# Shaping a minibinder against a GyrI-like protein

The starting design is a 64-residue minibinder that rests its first and third helices against the target, a GyrI-like small molecule binding domain-containing protein from Eubacteriales.

Target sequence: MRKALEQSVGSYLEGAKCQYGVLEIRQMPEEYLIASPTRYTKMPDEETFLRTFRNHLKYCEQKELSTRLQAGEIIPLERARRRCFVESHYFNPVQSRVEDERLYIKPAGEYAVYYHQGELEDLEVAFHHFVDEVERQGYQLCGDVYEDDLVEELLLSQTALSVARLTARVERADR

Starting binder: MSSSFSDSSFDLFFEFYAEIVGVDDKEKSREEVREIVRRNGFSGKDPRFLRRLFLILIALKRRQ

Here is the predicted structure of the unmutated complex.
């Protein structure tokens, strides 16, 4: 009973009912992001990561973009298909289309949606579970994987757990 | 009570955090962040941990 209530709080904060650790298929609207390329070809070391992410955050600040604190990363489709979860971009969502060179459009379409709640260092495992569950349900990825950090939800829980949303366009695998 | 941060990794992380939020007293803020990391048993095994820790700490600071 209490676990179901906690899962409902997570989905309430995003305006939809969902359960942590359960893959759902949803029709999602087009979304606008500000996305900065990482240029990683392999998993970065700590300094490269910190500098690259810091630079993305400073870009958003210096451009005075109306971004949300909800930052995230993009795993390209070709990498996700081979279970290589190295991000190509860091991003922040914006309310509407902006005139900026780093404007990135997350396309509308049919998405697998998965909410992860767990230890801060469990995200690699979450990516694997996400892709495995997509395939287990008879779908396949047909778009990039987006990971959104749902940081503001964590402030309400007073725990060391993290909340992340994984989404990717999917299609029936029998096609 | 352990942290999986190396001292050099924590130093770099804190300097970038302090740059983003703008702290008045670096030494006090450094000890506060170190205590949060230590109390919660955070690990540095996954680089994504550092991004999410950044965002959590920024969010906490802005709620003040």
């Amino acid at each position: 009973m209490r676990k179901a209530l906690e899962q409902s709080v997570g989905s309430y904060l995003e305006g939809a009912k969902c359960q942590y650790g359960v893959l759902e298929i949803r029709q999602m609207p087009e979304e606008y992001l500000i996305a900065s390329p990482t240029r990683y070809t392999k998993m970065p070391d700590e300094e490269t990561f910190l500098r690259t992410f810091r630079n993305h955050l400073k870009y958003c600040e210096q451009k005075e973009l109306s971004t949300r604190l909800q930052a995230g990363e993009i795993i390209p489709l070709e990498r996700a298909r081979r279970r290589c979860f190295v991000e190509s971009h860091y991003f922040n969502p914006v309310q509407s289309r902006v005139e900026d060179e780093r404007l990135y459009i997350k396309p509308a379409g049919e998405y697998a949606v998965y909410y992860h709640q767990g230890e801060l260092e469990d995200l690699e495992v979450a990516f694997h579970h996400f892709v495995d569950e997509v395939e287990r349900q008879g779908y396949q990825l047909c778009g990039d994987v987006y990971e959104d950090d749902l940081v503001e939800e964590l402030l309400l829980s007073q725990t060391a757990l993290s909340v992340a949303r994984l989404t990717a366009r999917v299609e029936r695998a029998d096609r | 009570m352990s942290s999986s941060f190396s001292d050099s990794s924590f130093d770099l992380f804190f300097e970038f955090y302090a740059e983003i939020v703008g702290v008045d007293d670096k030494e006090k803020s450094r000890e506060e962040v170190r205590e949060i990391v230590r109390r919660n048993g955070f690990s540095g095994k996954d680089p994504r941990f550092l991004r999410r820790l950044f965002l959590i700490l920024i969010a906490l600071k802005r709620r003040q």

The structures here are modeled, and every verdict on binding is a prediction drawn from them, with nothing measured.

Binder helix 1 lies along the target helix bearing Leu50, Arg54 and Lys58. Helix 3 sends Arg48, Arg51 and Arg52 toward acidic target residues, including Glu73, Glu147 and Asp149, while its nonpolar side chains meet target Phe49, Phe53 and Leu155. Each design below is made from the running best and compared with it.

## Along the two contact helices

The first design combines L55R and I56A. Binder Leu55 lies against target Phe53, Ala71, Asp149 and Val151, and Ile56 against target Leu154. Computed binding is about unchanged, so the start remains the running best. Arg55 forms a salt bridge with target Asp149 and a hydrogen bond to the Leu69 backbone, while Ala56 touches target Glu152. The polar gains may simply offset lost nonpolar contact.

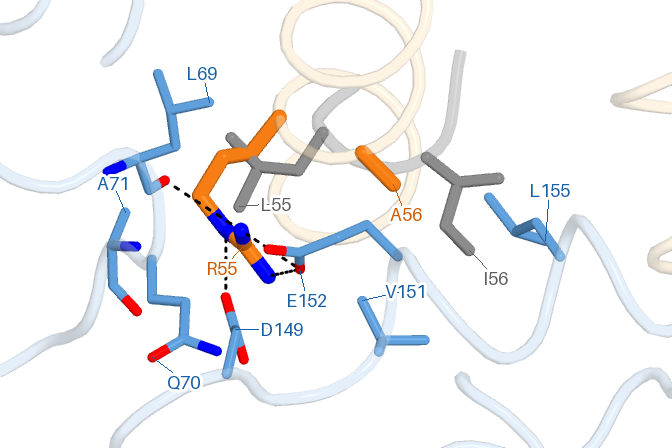
L55R and I56A near target Leu69, Asp149 and Glu152, with old side chains gray, new ones orange and target residues blue. In every panel, a dashed line is a polar contact in that particular model; a bond that most other predictions lack is treated as absent in the text.

E19Y replaces a helix 1 glutamate that forms salt bridges with target Arg54 and Lys58. The design ranks worse. Tyr19 still leans on Lys58 but cannot pair with either charge, which suggests that this basic patch prefers an acid.

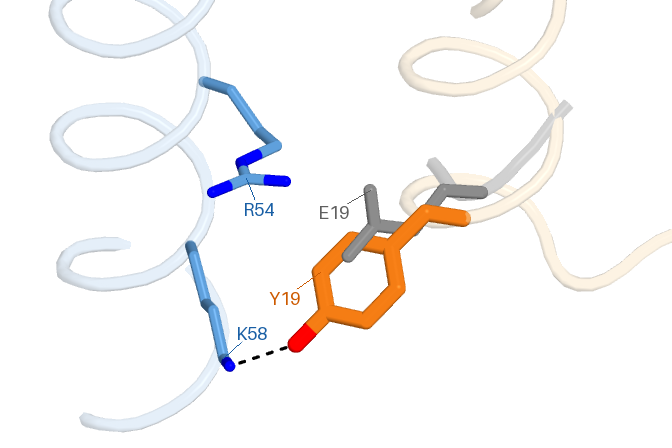
E19Y beside target Arg54 and Lys58.

Next come L50D and A59G. Binder Leu50 nestles among target Glu46, Phe49 and Leu50, and binder Ala59 touches target Leu155. Computed binding drops sharply, and the binder can no longer be placed reliably. An aspartate facing nonpolar residues and a glutamate could be costly, as could a flexible glycine within a helix, but their effects cannot be separated.

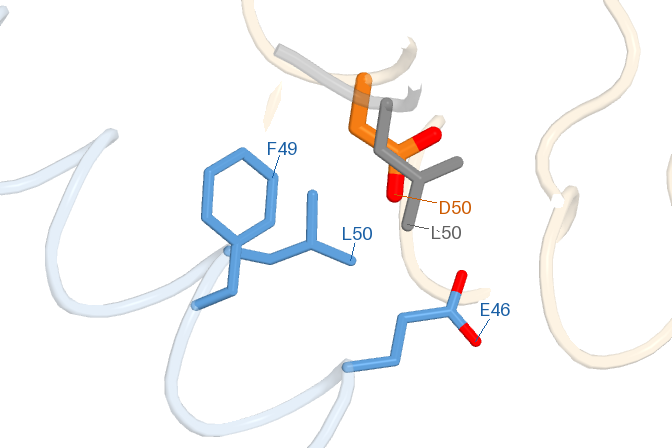
L50D with target Glu46, Phe49 and Leu50.

L12Q and L55I alter both helices. Binder Leu12 touches target Glu47 and Leu50, while Leu55 spans target Phe53, Ala71, Asp149 and Val151. The ranking hardly moves, and neither substitution is kept. Gln12 only grazes its neighbors, and Ile55 retains just Ala71 and Val151. New backbone hydrogen bonds from binder Ser43 and Gly44 to target Glu121 may compensate.

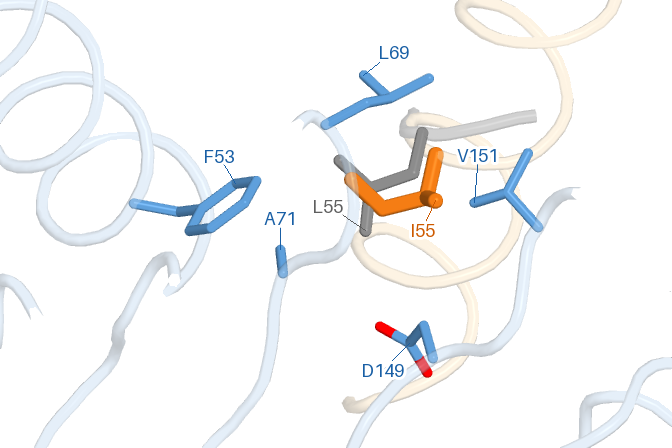
L55I among target Phe53, Ala71, Asp149 and Val151.

## The loop and helix 3

S43K is paired with I56A. Ser43, in the binder loop, has no stable target partner, and Ile56 touches target Leu154. The pair is expected to help and becomes the running best. Lys43 also lacks a stable partner, and Ala56 only brushes target Val151. Elsewhere, binder Phe54 reaches target Leu57 and binder Arg63 pairs with target Glu153, though some other packing is lost. Helix 3 may settle differently, but neither substitution can take the credit alone.

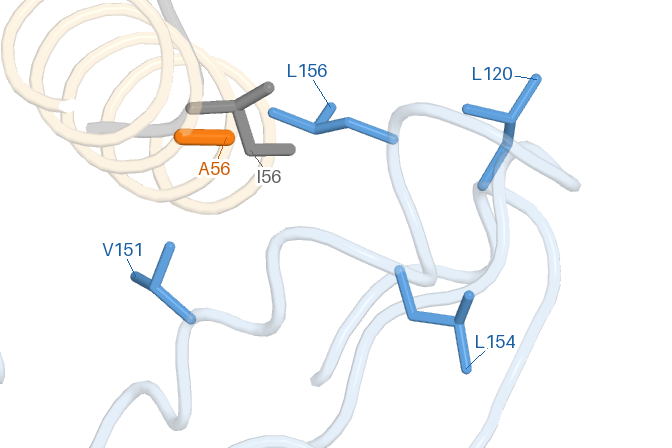
I56A near target Val151, Leu154 and Leu156.

L50Y enlarges a binder leucine that now touches target Glu46 and Phe49. Computed binding goes down. Tyr50 keeps those neighbors, adds target Leu50 and hydrogen bonds to Glu46, so its own contacts do not explain the result. Binder Phe54 loses target Leu57, perhaps a sign that the larger ring disturbs the fit nearby.

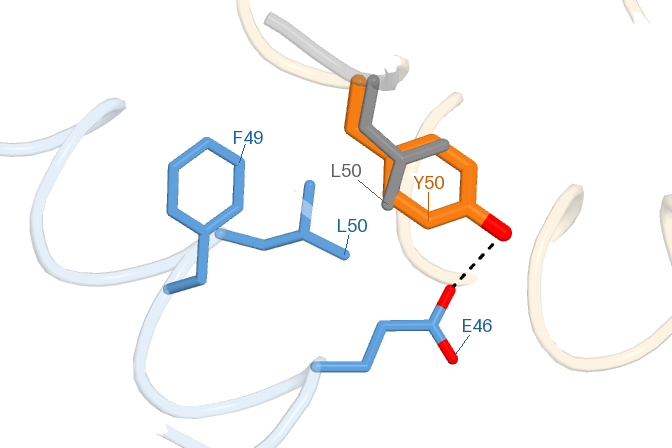
L50Y against target Glu46, Phe49 and Leu50.

L12T and R52S shorten two side chains. Binder Leu12 rests on target Glu47 and Leu50, and Arg52 hydrogen bonds to target Ser162. This design ranks worse. Thr12 keeps only target Leu50, while Ser52 scarcely reaches target Asp149, Leu154 or Ser162. Losing arginine's length and charge near an acidic surface is a plausible cause, although the threonine may contribute.

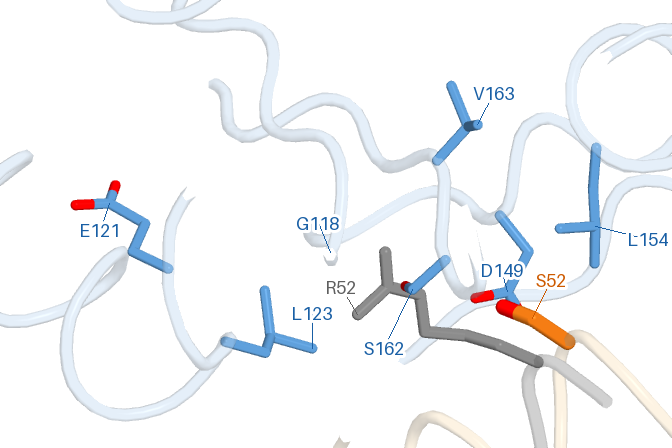
R52S near target Asp149, Leu154 and Ser162.

F54Y adds a hydroxyl to the binder ring lying against target Phe53 and Leu57. The substitution is expected to hurt. Tyr54 keeps Phe53 but loses Leu57, and binder Arg48 gives up its salt bridge to target Glu124. The hydroxyl probably suits this nonpolar patch poorly, since shedding water is costly without a replacement hydrogen bond.

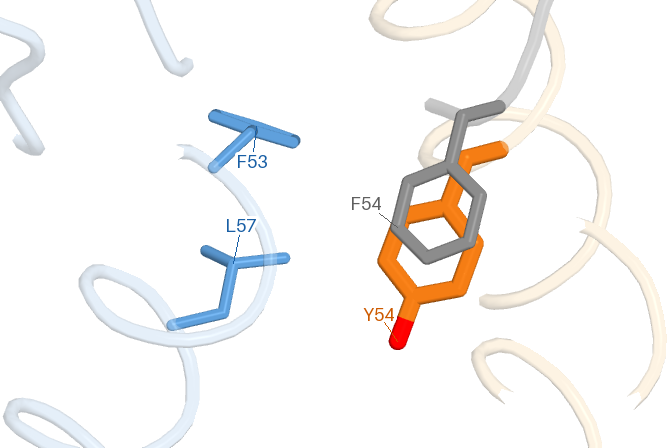
F54Y beside target Phe53 and Leu57.

R51N replaces a binder arginine that runs past target Phe49, Phe53 and Tyr90 and forms salt bridges with Glu73, Glu147 and Asp149. Computed binding falls steeply. Asn51 hydrogen bonds to target Asp149 and the Ala71 backbone, but keeps only Phe53 among the aromatics. A short, neutral amide apparently cannot replace a side chain that both covers the rings and delivers a positive charge to the acids.

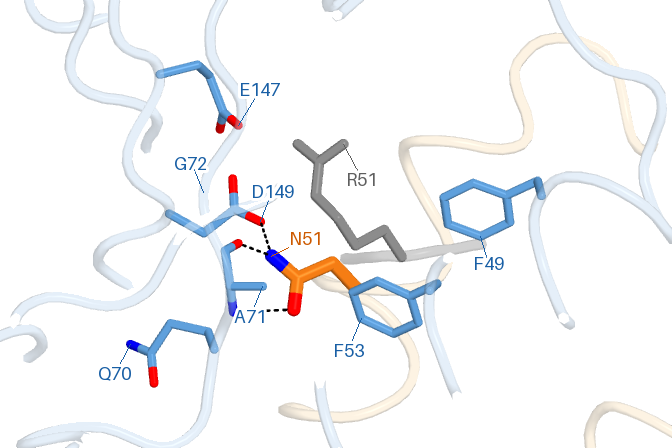
R51N among target Phe49, Phe53, Ala71, Glu147 and Asp149.

L55H changes the binder leucine now touching target Phe53, Leu69, Ala71 and Asp149. The design ranks far better and becomes the running best, carrying S43K and I56A along. His55 sits against target Gln70, Ala71 and Asp149, and hydrogen bonds to both Asp149 and the Ala71 backbone.

The likely advantage is a compact ring that links polar groups which leucine and isoleucine cannot satisfy. Arginine also made polar contacts here without a net gain, albeit in a different background, so geometry seems to matter as well as polarity.

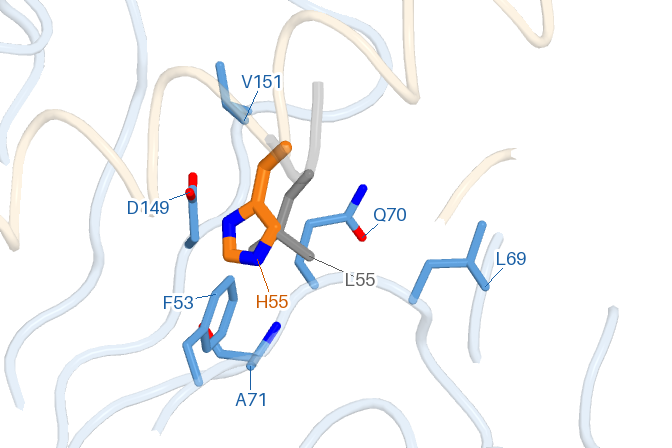
L55H with target Gln70, Ala71 and Asp149.

## Helix 2 and the end of helix 1

E27A removes a charge from binder helix 2, where Glu27 has no lasting contact with the target. Computed binding stays about level, and the substitution is not kept. Ala27 finds no partner either, as one might expect away from the interface.

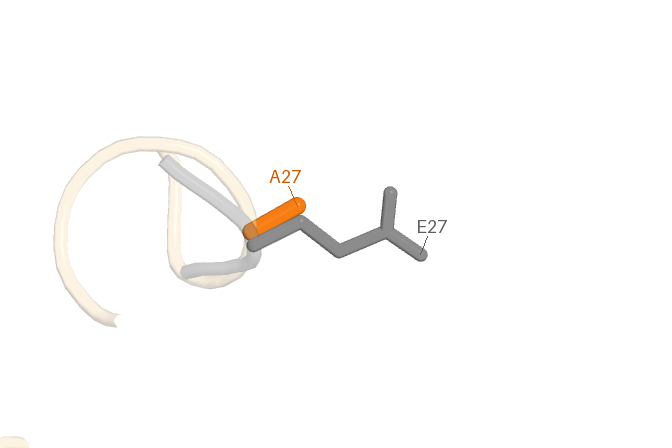
E27A on the binder, with no target residue close enough to draw.

K26V changes the neighboring lysine, which also lacks a regular target contact. The design ranks about the same, leaving the running best in place. Val26 stays clear of the target, and contacts elsewhere shuffle around target Leu57 and Leu69 with no evident net effect.

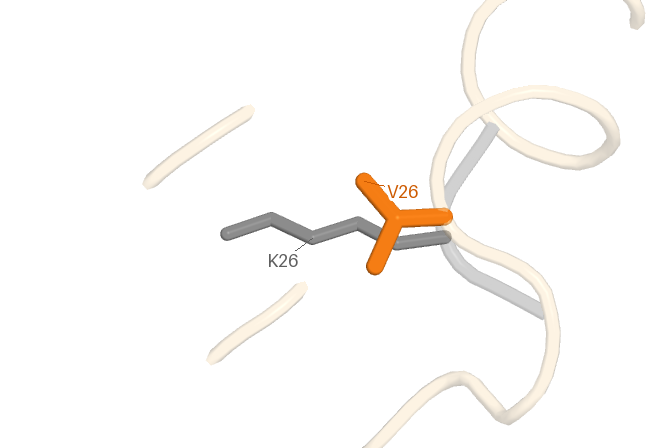
K26V on the binder, with no target residue within drawing range.

E19D shortens the binder acid that now leans on target Arg54 and forms a salt bridge with it. Predicted binding is essentially unchanged, so Glu19 stays. Asp19 pairs with both target Arg54 and Lys58. Together with the tyrosine result, this suggests that negative charge matters more here than length.

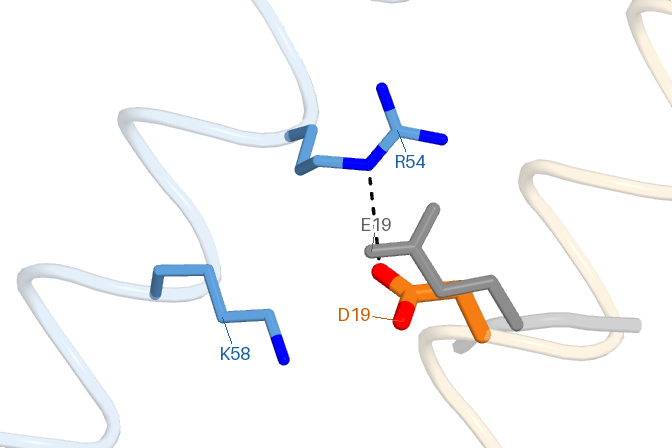
E19D beside target Arg54 and Lys58.

E27A returns alongside R30K, and neither original helix 2 residue holds a steady target contact. The design ranks far worse. The new residues have no steady contacts either, but helix 1 contacts shift: binder Phe16 loses target Leu50 and Ile20 loses target Leu57, while others form. Because E27A alone is neutral, suspicion falls on R30K or the combination. Arg30 might support the binder's own fold, but the contacts do not explain so large a drop.

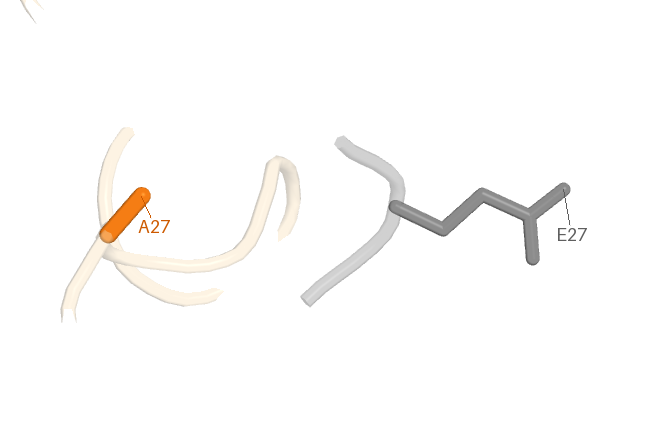
E27A with the old binder laid onto the new pose and no target residue near enough to draw.

## The loop region and the middle of helix 1

F42L and P47Y arrive together. Binder Phe42 rests on target Leu120, and Pro47, at the start of helix 3, meets target Met43, Pro44 and Phe49. Computed binding goes down. Tyr47 keeps those partners and adds a hydrogen bond to target Glu87, but Leu42 hardly reaches Leu120, and the binder Lys43 backbone loses its hydrogen bond to target Glu121. Weaker loop packing or the loss of proline's rigidity could be responsible.

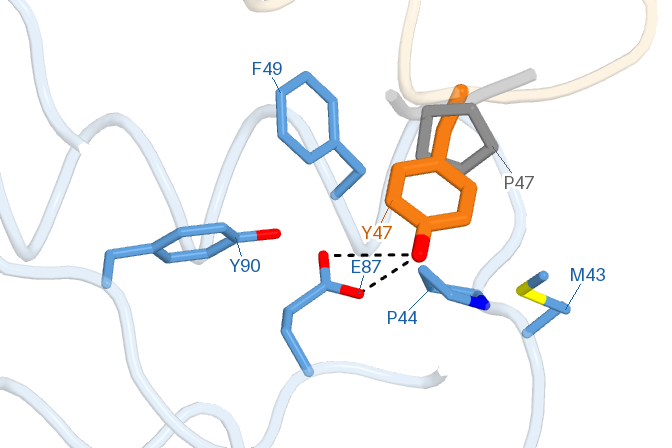
P47Y near target Met43, Pro44, Phe49 and Glu87.

K43L replaces the loop lysine, which in the running best lies against target Glu121 and hydrogen bonds to it through its backbone. The change is expected to hurt. Leu43 has no stable target contact, and binder Pro47 loses target Pro44 and Phe49. Leucine has the same backbone groups, so the side chain probably influences where the loop sits, with lysine better suited to an acidic neighbor.

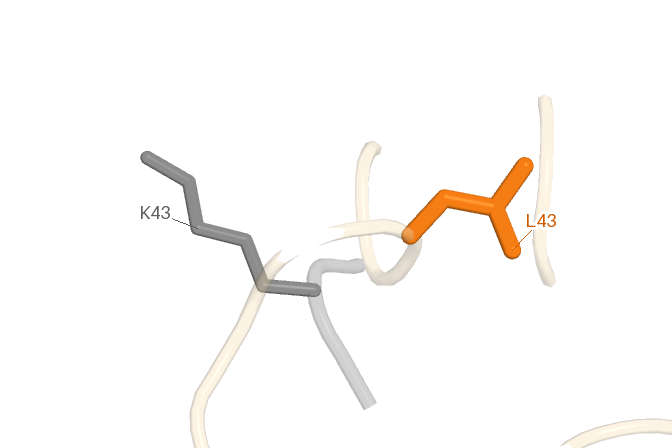
K43L with the old binder superimposed on the new pose and no target residue close enough to show.

F13Y adds a hydroxyl to a helix 1 ring that now only skims target Leu50. The design ranks worse. Tyr13 makes fuller contact with that leucine, but binder Phe16 loses it, and Ile20 loses target Leu57. The local gain may come at the expense of packing farther along the helix.

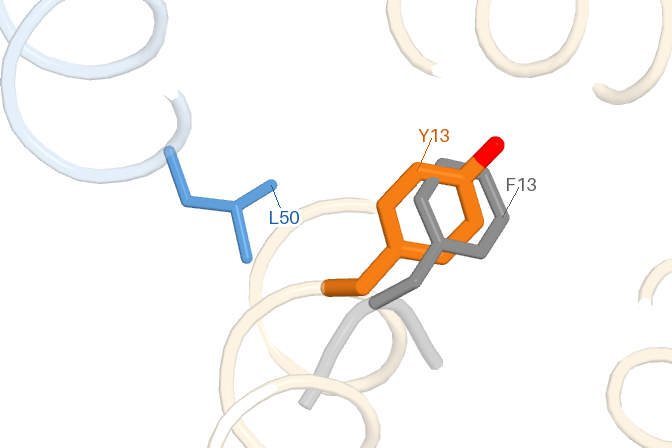
F13Y beside target Leu50.

## The whole interface

The best design overall carries S43K, I56A and L55H, and its predicted binding is far better than that of the start.

Final binder: MSSSFSDSSFDLFFEFYAEIVGVDDKEKSREEVREIVRRNGFKGKDPRFLRRLFHALIALKRRQ

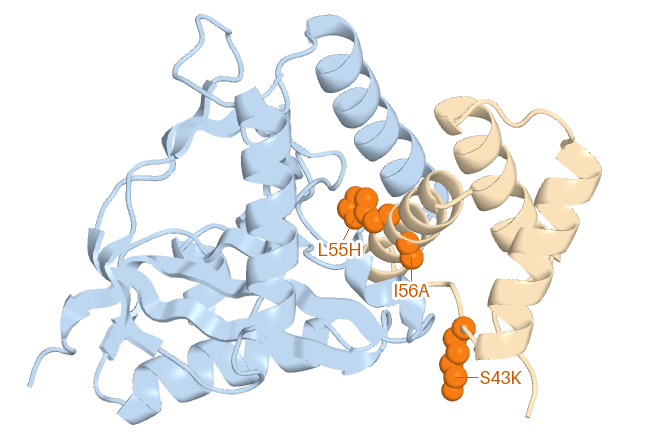
The final complex, with the target pale blue, the binder pale orange and side chains that differ from the start shown as orange spheres.

The predictions favor a polar center on binder helix 3. The clearest preferences are arginine at 51, reaching past target aromatics to Glu73 and Glu147, and histidine at 55, linking target Asp149 to the Ala71 backbone. Binder Arg48 and Arg52 extend this network, although Arg48 was never varied and Arg52 changed only in a pair.

Around that center, the models favor nonpolar side chains: leucine at binder position 50 and phenylalanine at 13 and 54, with the untested Phe16 and Ile20 covering the target helix. They also favor an acid at 19 facing target Arg54, and lysine over leucine at 43 beside target Glu121. Alanine is accommodated at 56, and binder Phe42 and Pro47 are best kept together.

The predictions argue against tyrosine at binder positions 13, 19, 50 and 54, against shortening the central arginines, and against combining an acid at 50 with glycine at 59. Positions 26 and 27 tolerate the single substitutions tried, but Arg30 deserves caution even though it has no steady contact with the target.